# Editing a minibinder against HspQ

The target is the heat shock protein HspQ from Alphaproteobacteria.

Target sequence: MSGKSAKYTVGQLVHNTLLGYRGVVVDVDAHFRVGRAMNAPETRGGVSSCPWYHVLVDGSADLSYVSERNLEPDAEGGPIRHPDVDKYFERLNAGGYVPRRGQVN

Starting binder sequence: MRELTEEEREELRRRLKNLEILHEEGRVSKEEIQEVLSEIEREFGISFIRVADIIQRMTAVELDDDRMYRAIFRHVLEELQ

Here is the predicted structure of the unmutated complex.
């Protein structure tokens, strides 16, 4: 979490308002990135000025890429059923998922 | 998308065309769209999350929700031709 304006952080439970699913944030880009890789080049500024989030989708094996405009805090709570959760996180607590040491690089 | 039978393709086409028409006419809520799409995911094995990802990469422009739904419907309908 930096001094930048991102609303959501790694480990936070979120709800996607376009397609109606829950998930957990695993990474945040300040701007839309052309590729899906987390280190992909950002698009030129102005095309997308809001943060974009990599989200593990509850009840699936999907990793979604979603604009901040289509996210809200998760109202339901509870664990995310995704095969990759344990790769990113140690445990779920009241504040969300706790990142594994060294996973937030 | 998994391999669909011709009967499944025709049924999916009918459902998506109906949803597209209702959306264009303003006769379906966002919640109703999501419910129909979820039913389609379960029945036909389609991932609308992946469809949305494809659309975002193709357009490189952030679309509002109505335009995203329209693009989702059209993308899948084109795949069914």
């Amino acid at each position: 979490m930096s001094g930048k304006s991102a609303k959501y952080t790694v480990g936070q439970l979120v709800h996607n308002t376009l397609l109606g699913y829950r998930g957990v944030v695993v990474d945040v880009d300040a701007h839309f990135r052309v590729g899906r890789a987390m280190n992909a080049p950002e698009t030129r500024g102005g095309v997308s000025s809001c943060p974009w989030y990599h989200v593990l989708v509850d009840g699936s094996a999907d990793l979604s890429y979603v604009s901040e405009r289509n996210l809200e805090p998760d109202a339901e709570g509870g664990p995310i059923r995704h095969p990759d959760v344990d790769k990113y996180f140690e445990r779920l607590n009241a504040g969300g998922y706790v990142p594994r040491r060294g996973q937030v690089n | 998308m998994r391999e669909l039978t011709e009967e499944e393709r025709e049924e999916l086409r009918r459902r998506l065309k109906n949803l597209e028409i209702l959306h264009e006419e303003g006769r379906v809520s966002k919640e109703e769209i999501q419910e129909v799409l979820s039913e389609i995911e379960r029945e036909f094995g389609i991932s609308f999350i992946r469809v949305a990802d494809i659309i975002q990469r193709m357009t490189a422009v952030e679309l509002d929700d109505d335009r995203m739904y329209r693009a989702i419907f059209r993308h899948v309908l084109e795949e069914l031709q």

All structures and changes in binding described here are computed predictions, and none has been checked by experiment.

## 1. Variant F48P+I49Q+I72V

F48P+I49Q+I72V is predicted to diminish binding sharply, and the model cannot place the variant reliably. In the parent, here the starting design, Ile49 rests against the target's Tyr21, Val57 and Asp62, while Phe48 and Ile72 graze target Leu19. Glutamine brings a polar group to a largely hydrophobic patch, and proline may distort the start of helix 3. Either could explain the loss.

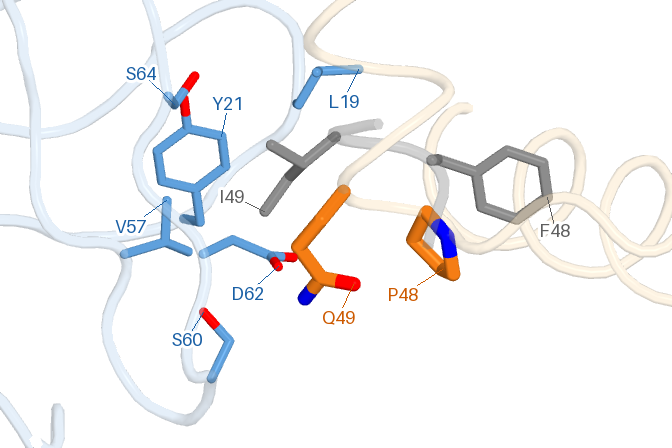
I49Q and F48P near target Leu19, Tyr21, Val57 and Asp62, with old side chains gray, new ones orange and target residues blue. Only one of the repeated predictions is pictured each time, with dashes for its possible hydrogen bonds; some don't hold up in repeat predictions, and the text doesn't count them.

## 2. Variant R50S+E62F+L63I

With R50S+E62F+L63I, the design is less likely to bind, by the model. Binder Glu62 lies against target Trp52, hydrogen-bonds to Ser67 and forms a salt bridge with Arg69. Phenylalanine only leans on the latter two. Binder position 63 also loses its backbone hydrogen bond to Arg69, while position 50 stays marginal. The lost polar bonds are a plausible cause.

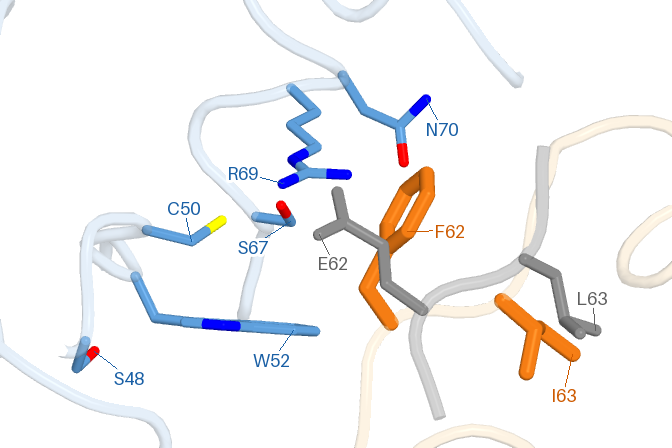
E62F and L63I beside target Trp52, Ser67 and Arg69.

## 3. Variant R50N+Y69W

The pair R50N+Y69W is predicted to diminish binding greatly, leaving no dependable model of the complex. The parent's Tyr69 sits against target Leu18 and hydrogen-bonds to its backbone. Tryptophan is bulkier and lacks the hydroxyl, so it may fit poorly. Arg50 only brushes target Asp62, but its replacement could contribute too.

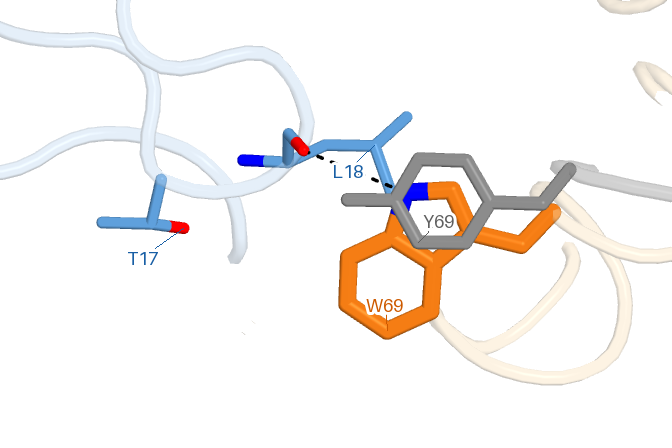
Y69W next to target Thr17 and Leu18.

## 4. Variant K30D+R50G+E62D

By the model, K30D+R50G+E62D makes binding less likely. The binder's new Asp62 keeps the Arg69 salt bridge and Trp52 contact on the target, and touches Ser48, but loses the Ser67 hydrogen bond. Binder positions 30 and 50 give up faint contacts with Thr17/Leu18 and target Asp62, respectively. Glycine may also loosen helix 3.

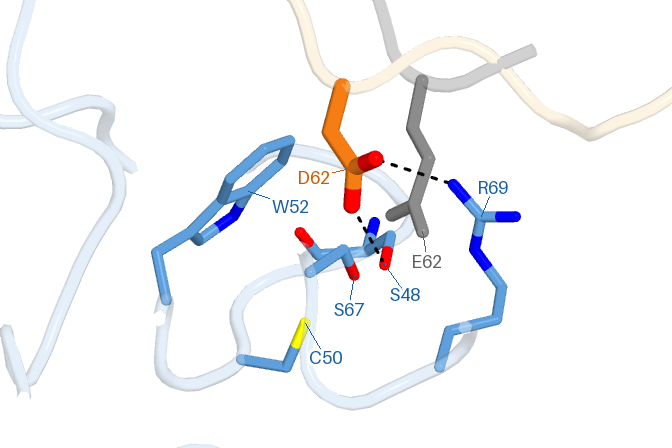
E62D among target Ser48, Trp52, Ser67 and Arg69.

## 5. Variant I49V+E62D

I49V+E62D is predicted to boost binding, and this variant becomes the parent. Val49 retains isoleucine's contacts with target Tyr21, Val57 and Asp62 and adds Ser64, perhaps because a smaller side chain lets the helix settle closer. Binder Asp62 keeps target Trp52 and Arg69, trading the Ser67 bond for contact with Phe32. E62D also appears in variant 4, so its company seems to matter.

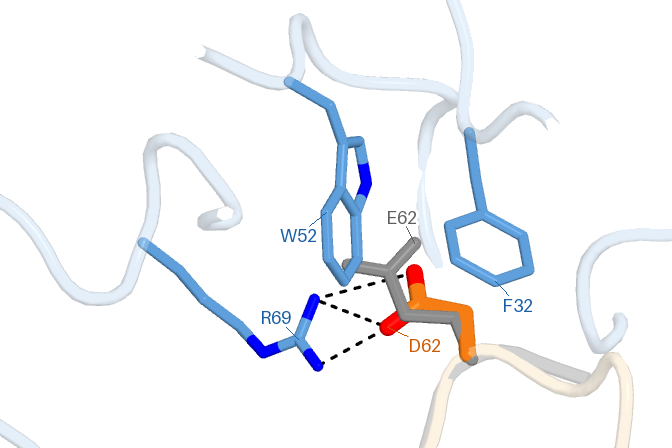
E62D near target Phe32, Trp52 and Arg69, with the old binder laid onto the new pose.

## 6. Variant Q34E+S47L+F48L+V61I

The design carrying Q34E+S47L+F48L+V61I is far less likely to bind, by the model, and its placement is uncertain. The parent's Gln34 hydrogen-bonds to the backbone of target Thr17 and lies along Leu18, Leu19 and Gly20. Glutamate cannot donate such a bond, and leucine cannot replace Ser47's bond to target Asp62. The other edits alter Phe48's contact with target Leu19 and the peripheral Val61.

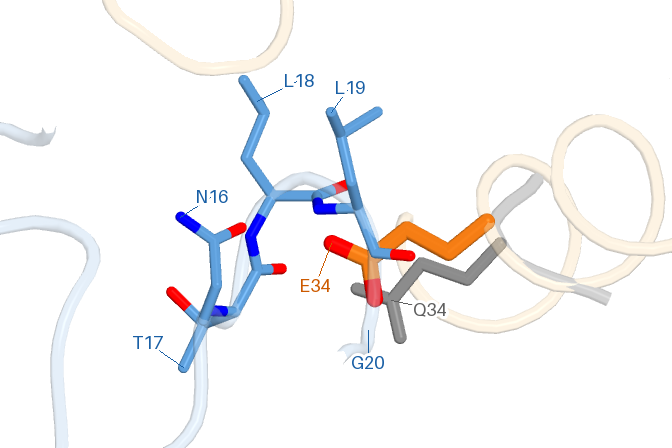
Q34E by target Thr17, Leu18, Leu19 and Gly20, with the variant laid onto the parent's pose.

## 7. Variant R50Y+L63E+Y69R

A steep drop in binding is predicted for R50Y+L63E+Y69R, with no trustworthy docking. In this parent, Arg50 forms a salt bridge with target Asp62, which tyrosine cannot make. Y69R puts a charge where a ring covers target Leu18, and L63E alters the residue whose backbone bonds to target Arg69. Any of these could be costly.

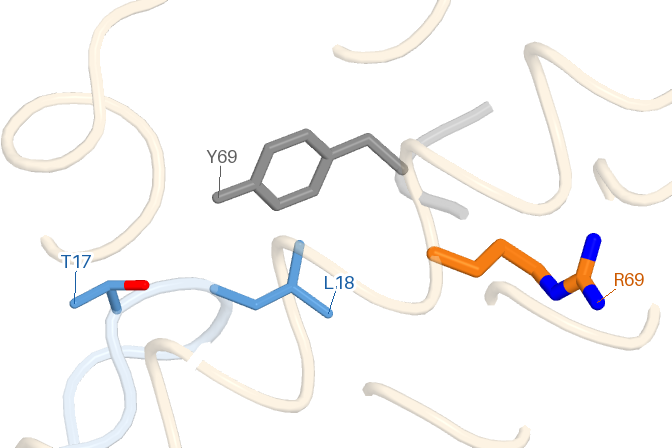
Y69R beside target Thr17 and Leu18, with the variant laid onto the parent's pose.

## 8. Variant F48H+R50M+A52E

F48H+R50M+A52E leaves the design much less likely to bind, by the model, which finds no convincing arrangement. Binder Phe48 rests on target Leu19 and Ala52 just reaches it, so histidine and glutamate probably make that hydrophobic spot too polar. Methionine also gives up Arg50's charge pairing with target Asp62.

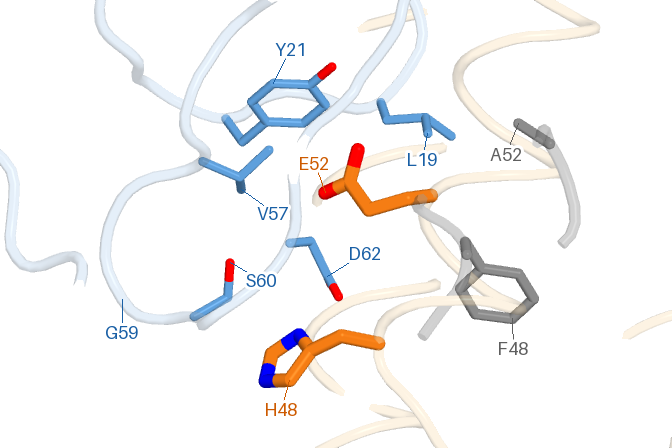
F48H and A52E near target Leu19, Tyr21 and Val57, with the variant laid onto the parent's pose.

## 9. Variant D53N+V61P+R67E

D53N+V61P+R67E is predicted to boost binding and is carried forward. The parent's Asp53 has no lasting partner, whereas Asn53, whose amide can both donate and accept, hydrogen-bonds to the backbone of target Leu63 and Tyr65. Val61 only skims target Phe32 and Arg44; Pro61 nestles against Phe32 and Trp52, although binder Asp62 loses Trp52. R67E removes a positive charge near target Arg44. Each edit could help, but none is isolated.

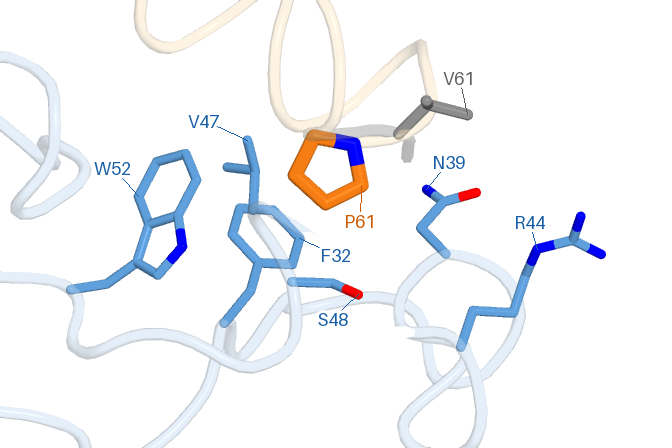
V61P among target Phe32, Arg44 and Trp52.

## 10. Variant F48L+R50H+Q56F+P61I

The model rates F48L+R50H+Q56F+P61I less likely to bind. Leu48 still meets target Leu19, and Phe56 meets Trp52 as glutamine does. However, His50 loses the salt bridge to target Asp62, and Ile61 loses Phe32 and Trp52. These losses apparently outweigh gains elsewhere: binder Lys30 bonds to the target's Thr17 backbone, and binder Asp62 regains Trp52 and Ser67.

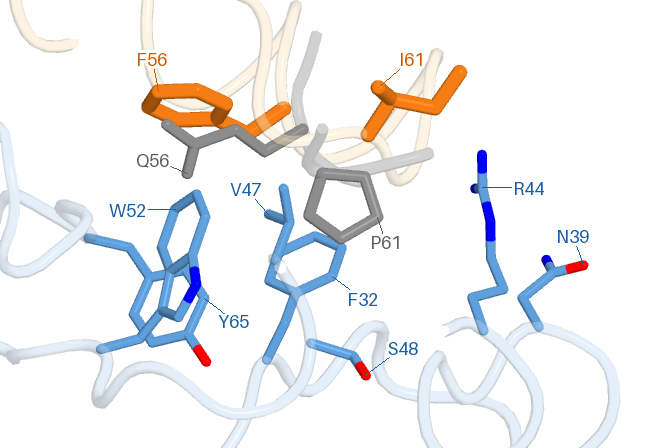
Q56F and P61I near target Phe32, Trp52 and Tyr65.

## 11. Variant D62G+D66R

Predicted binding is essentially unchanged by D62G+D66R, and the parent stays. Binder Asp62 now holds only target Val47, and glycine exchanges this for a glancing contact with Arg69. Position 66 has no persistent partner in either form. With Pro61 in place, the acid at 62 seems dispensable.

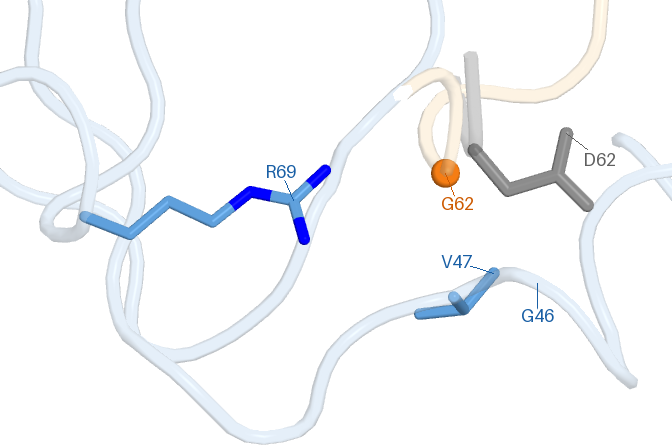
D62G by target Gly46, Val47 and Arg69.

## 12. Variant V49I+Q56R+D64E+Y69H

V49I+Q56R+D64E+Y69H is predicted to diminish binding severely, and the complex cannot be modelled with confidence. Isoleucine is tolerated at 49 in the starting design, and Asp64 makes no regular contact. Likelier causes are the charge replacing Gln56 against target Trp52, or the smaller ring replacing Tyr69, which may not reach the backbone of target Leu18.

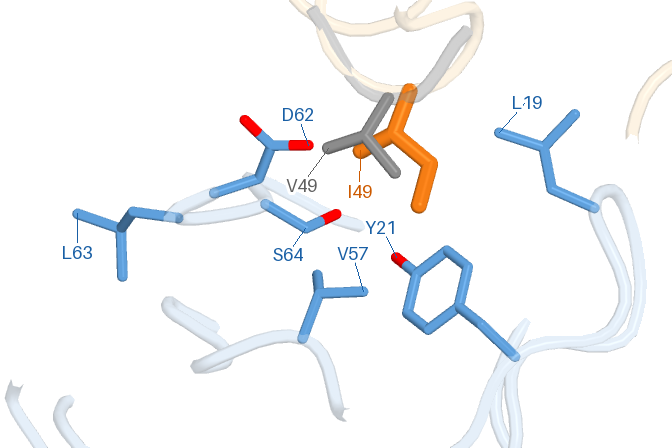
V49I near target Tyr21, Val57, Asp62 and Ser64, with the variant laid onto the parent's pose.

## 13. Variant S47K+A52R+R57Q+D65S

Binding becomes far less likely, by the model, with S47K+A52R+R57Q+D65S, and no reliable placement emerges. The edits replace Ser47, which bonds to target Asp62, and Asp65, which touches target Leu18 and bonds to Asn70. Arginine at 52 may also crowd target Leu19. Binder Arg57 has no stable contact to lose in this parent.

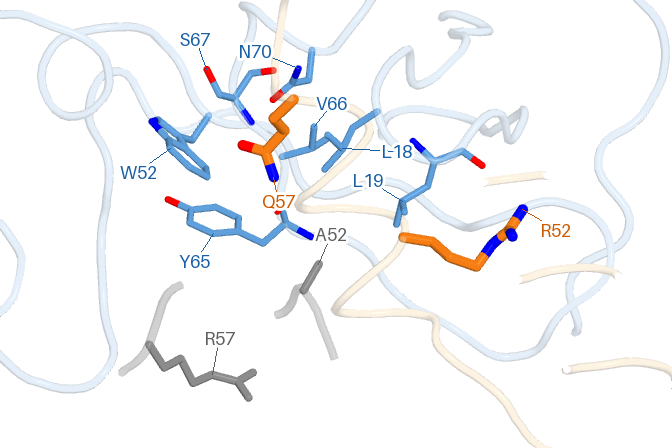
R57Q and A52R with target Leu19, Trp52 and Tyr65, the variant being laid onto the parent's pose.

## 14. Variant R50H+Q56N+D65N+Y69R

R50H+Q56N+D65N+Y69R is predicted to diminish binding substantially, and the binder shifts on the target. His50 loses the salt bridge to target Asp62, and the shorter Asn56 leaves Trp52, only grazing Phe32 and Tyr65. Binder Asn65 and Arg69 both disengage, while the unedited Gln34 and Phe48 slip off target Leu18 and Leu19. The contacts around these leucines appear to support one another.

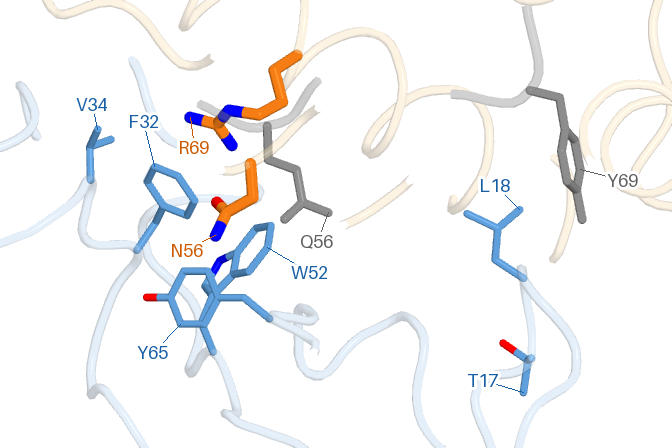
Q56N and Y69R with target Leu18, Phe32, Trp52 and Tyr65.

## 15. Variant S47L+D65Y

With S47L+D65Y, the design is much less likely to bind, by the model. Leu47 loses serine's hydrogen bond to target Asp62. Binder Tyr65 keeps aspartate's contacts with target Leu18 and Asn70 and adds a bond to Thr17, so its contacts do not explain the drop. Serine may matter additionally as a cap for helix 3, though the edits are not separated.

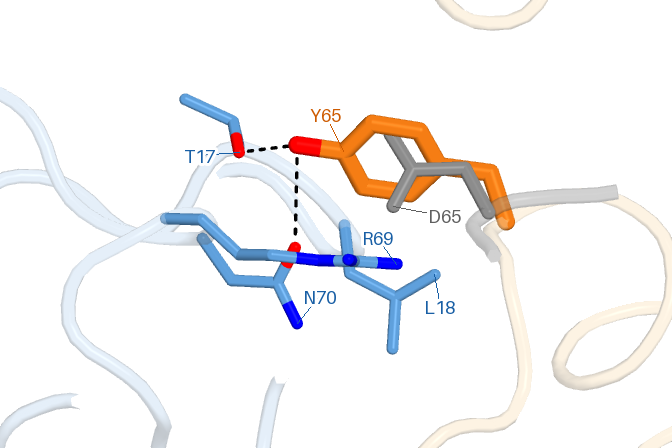
D65Y beside target Thr17, Leu18 and Asn70.

## 16. Variant I54A+Q56Y+T59N+A60G

I54A+Q56Y+T59N+A60G is predicted to boost binding and is kept. Where Gln56 touches target Trp52, the broader Tyr56 spans both Trp52 and Phe32. Gly60 comes just within reach of Phe32, while positions 54 and 59 remain unengaged. Aromatic contact is a plausible source of the gain, but a ring at 56 is no guarantee: variant 10 has one and loses Pro61.

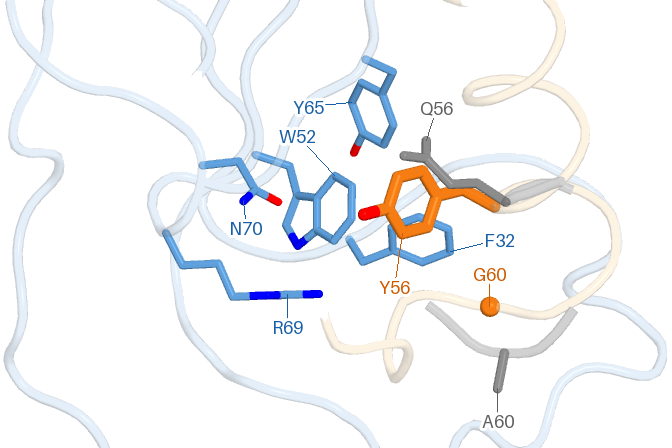
Q56Y and A60G near target Phe32, Trp52 and Tyr65.

## What the target wants

The best design is variant 16, which accumulates the edits of variants 5, 9 and 16. By the model, it is far more likely to bind than the starting design, and its interface is confidently predicted.

Final binder sequence: MRELTEEEREELRRRLKNLEILHEEGRVSKEEIQEVLSEIEREFGISFVRVANAIYRMNGPDLDDDEMYRAIFRHVLEELQ

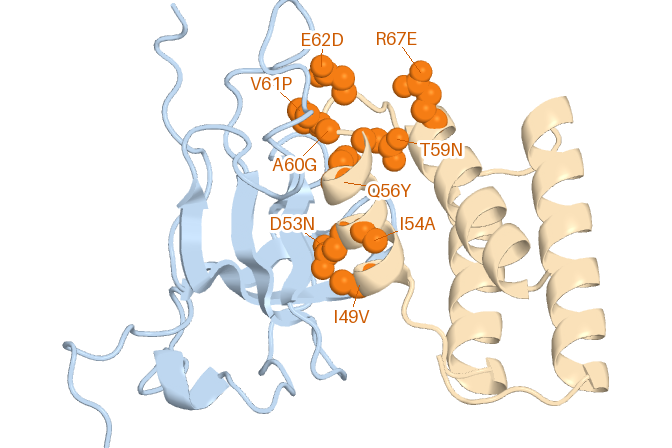
The final complex, with the target pale blue, the binder pale orange and side chains that differ from the start as orange spheres.

Around the target's Leu18 and Leu19, the predictions favor hydrophobic cover from binder Phe48, Met68 and Tyr69. Gln34 and Tyr69 add hydrogen bonds to the target backbone, and Asp65 bonds to Asn70.

At the target's Tyr21, Val57 and Asp62, they favor a compact hydrophobic residue, Val49, flanked by the small hydroxyl of Ser47 and the positive charge of Arg50. The neutral amide of binder Asn53 suits the backbone of target Leu63 and Tyr65.

Against the target's Phe32 and Trp52, they favor the rings of Tyr56 and Pro61, with the binder backbone at 61 and 63 bonding to target Arg69.

The predictions argue against polar or charged replacements facing the leucine patch, and against giving up binder Ser47, Arg50, Asp65 or Tyr69. Every variant that replaces one of these fares worse, although always alongside other edits, so their individual importance remains an inference.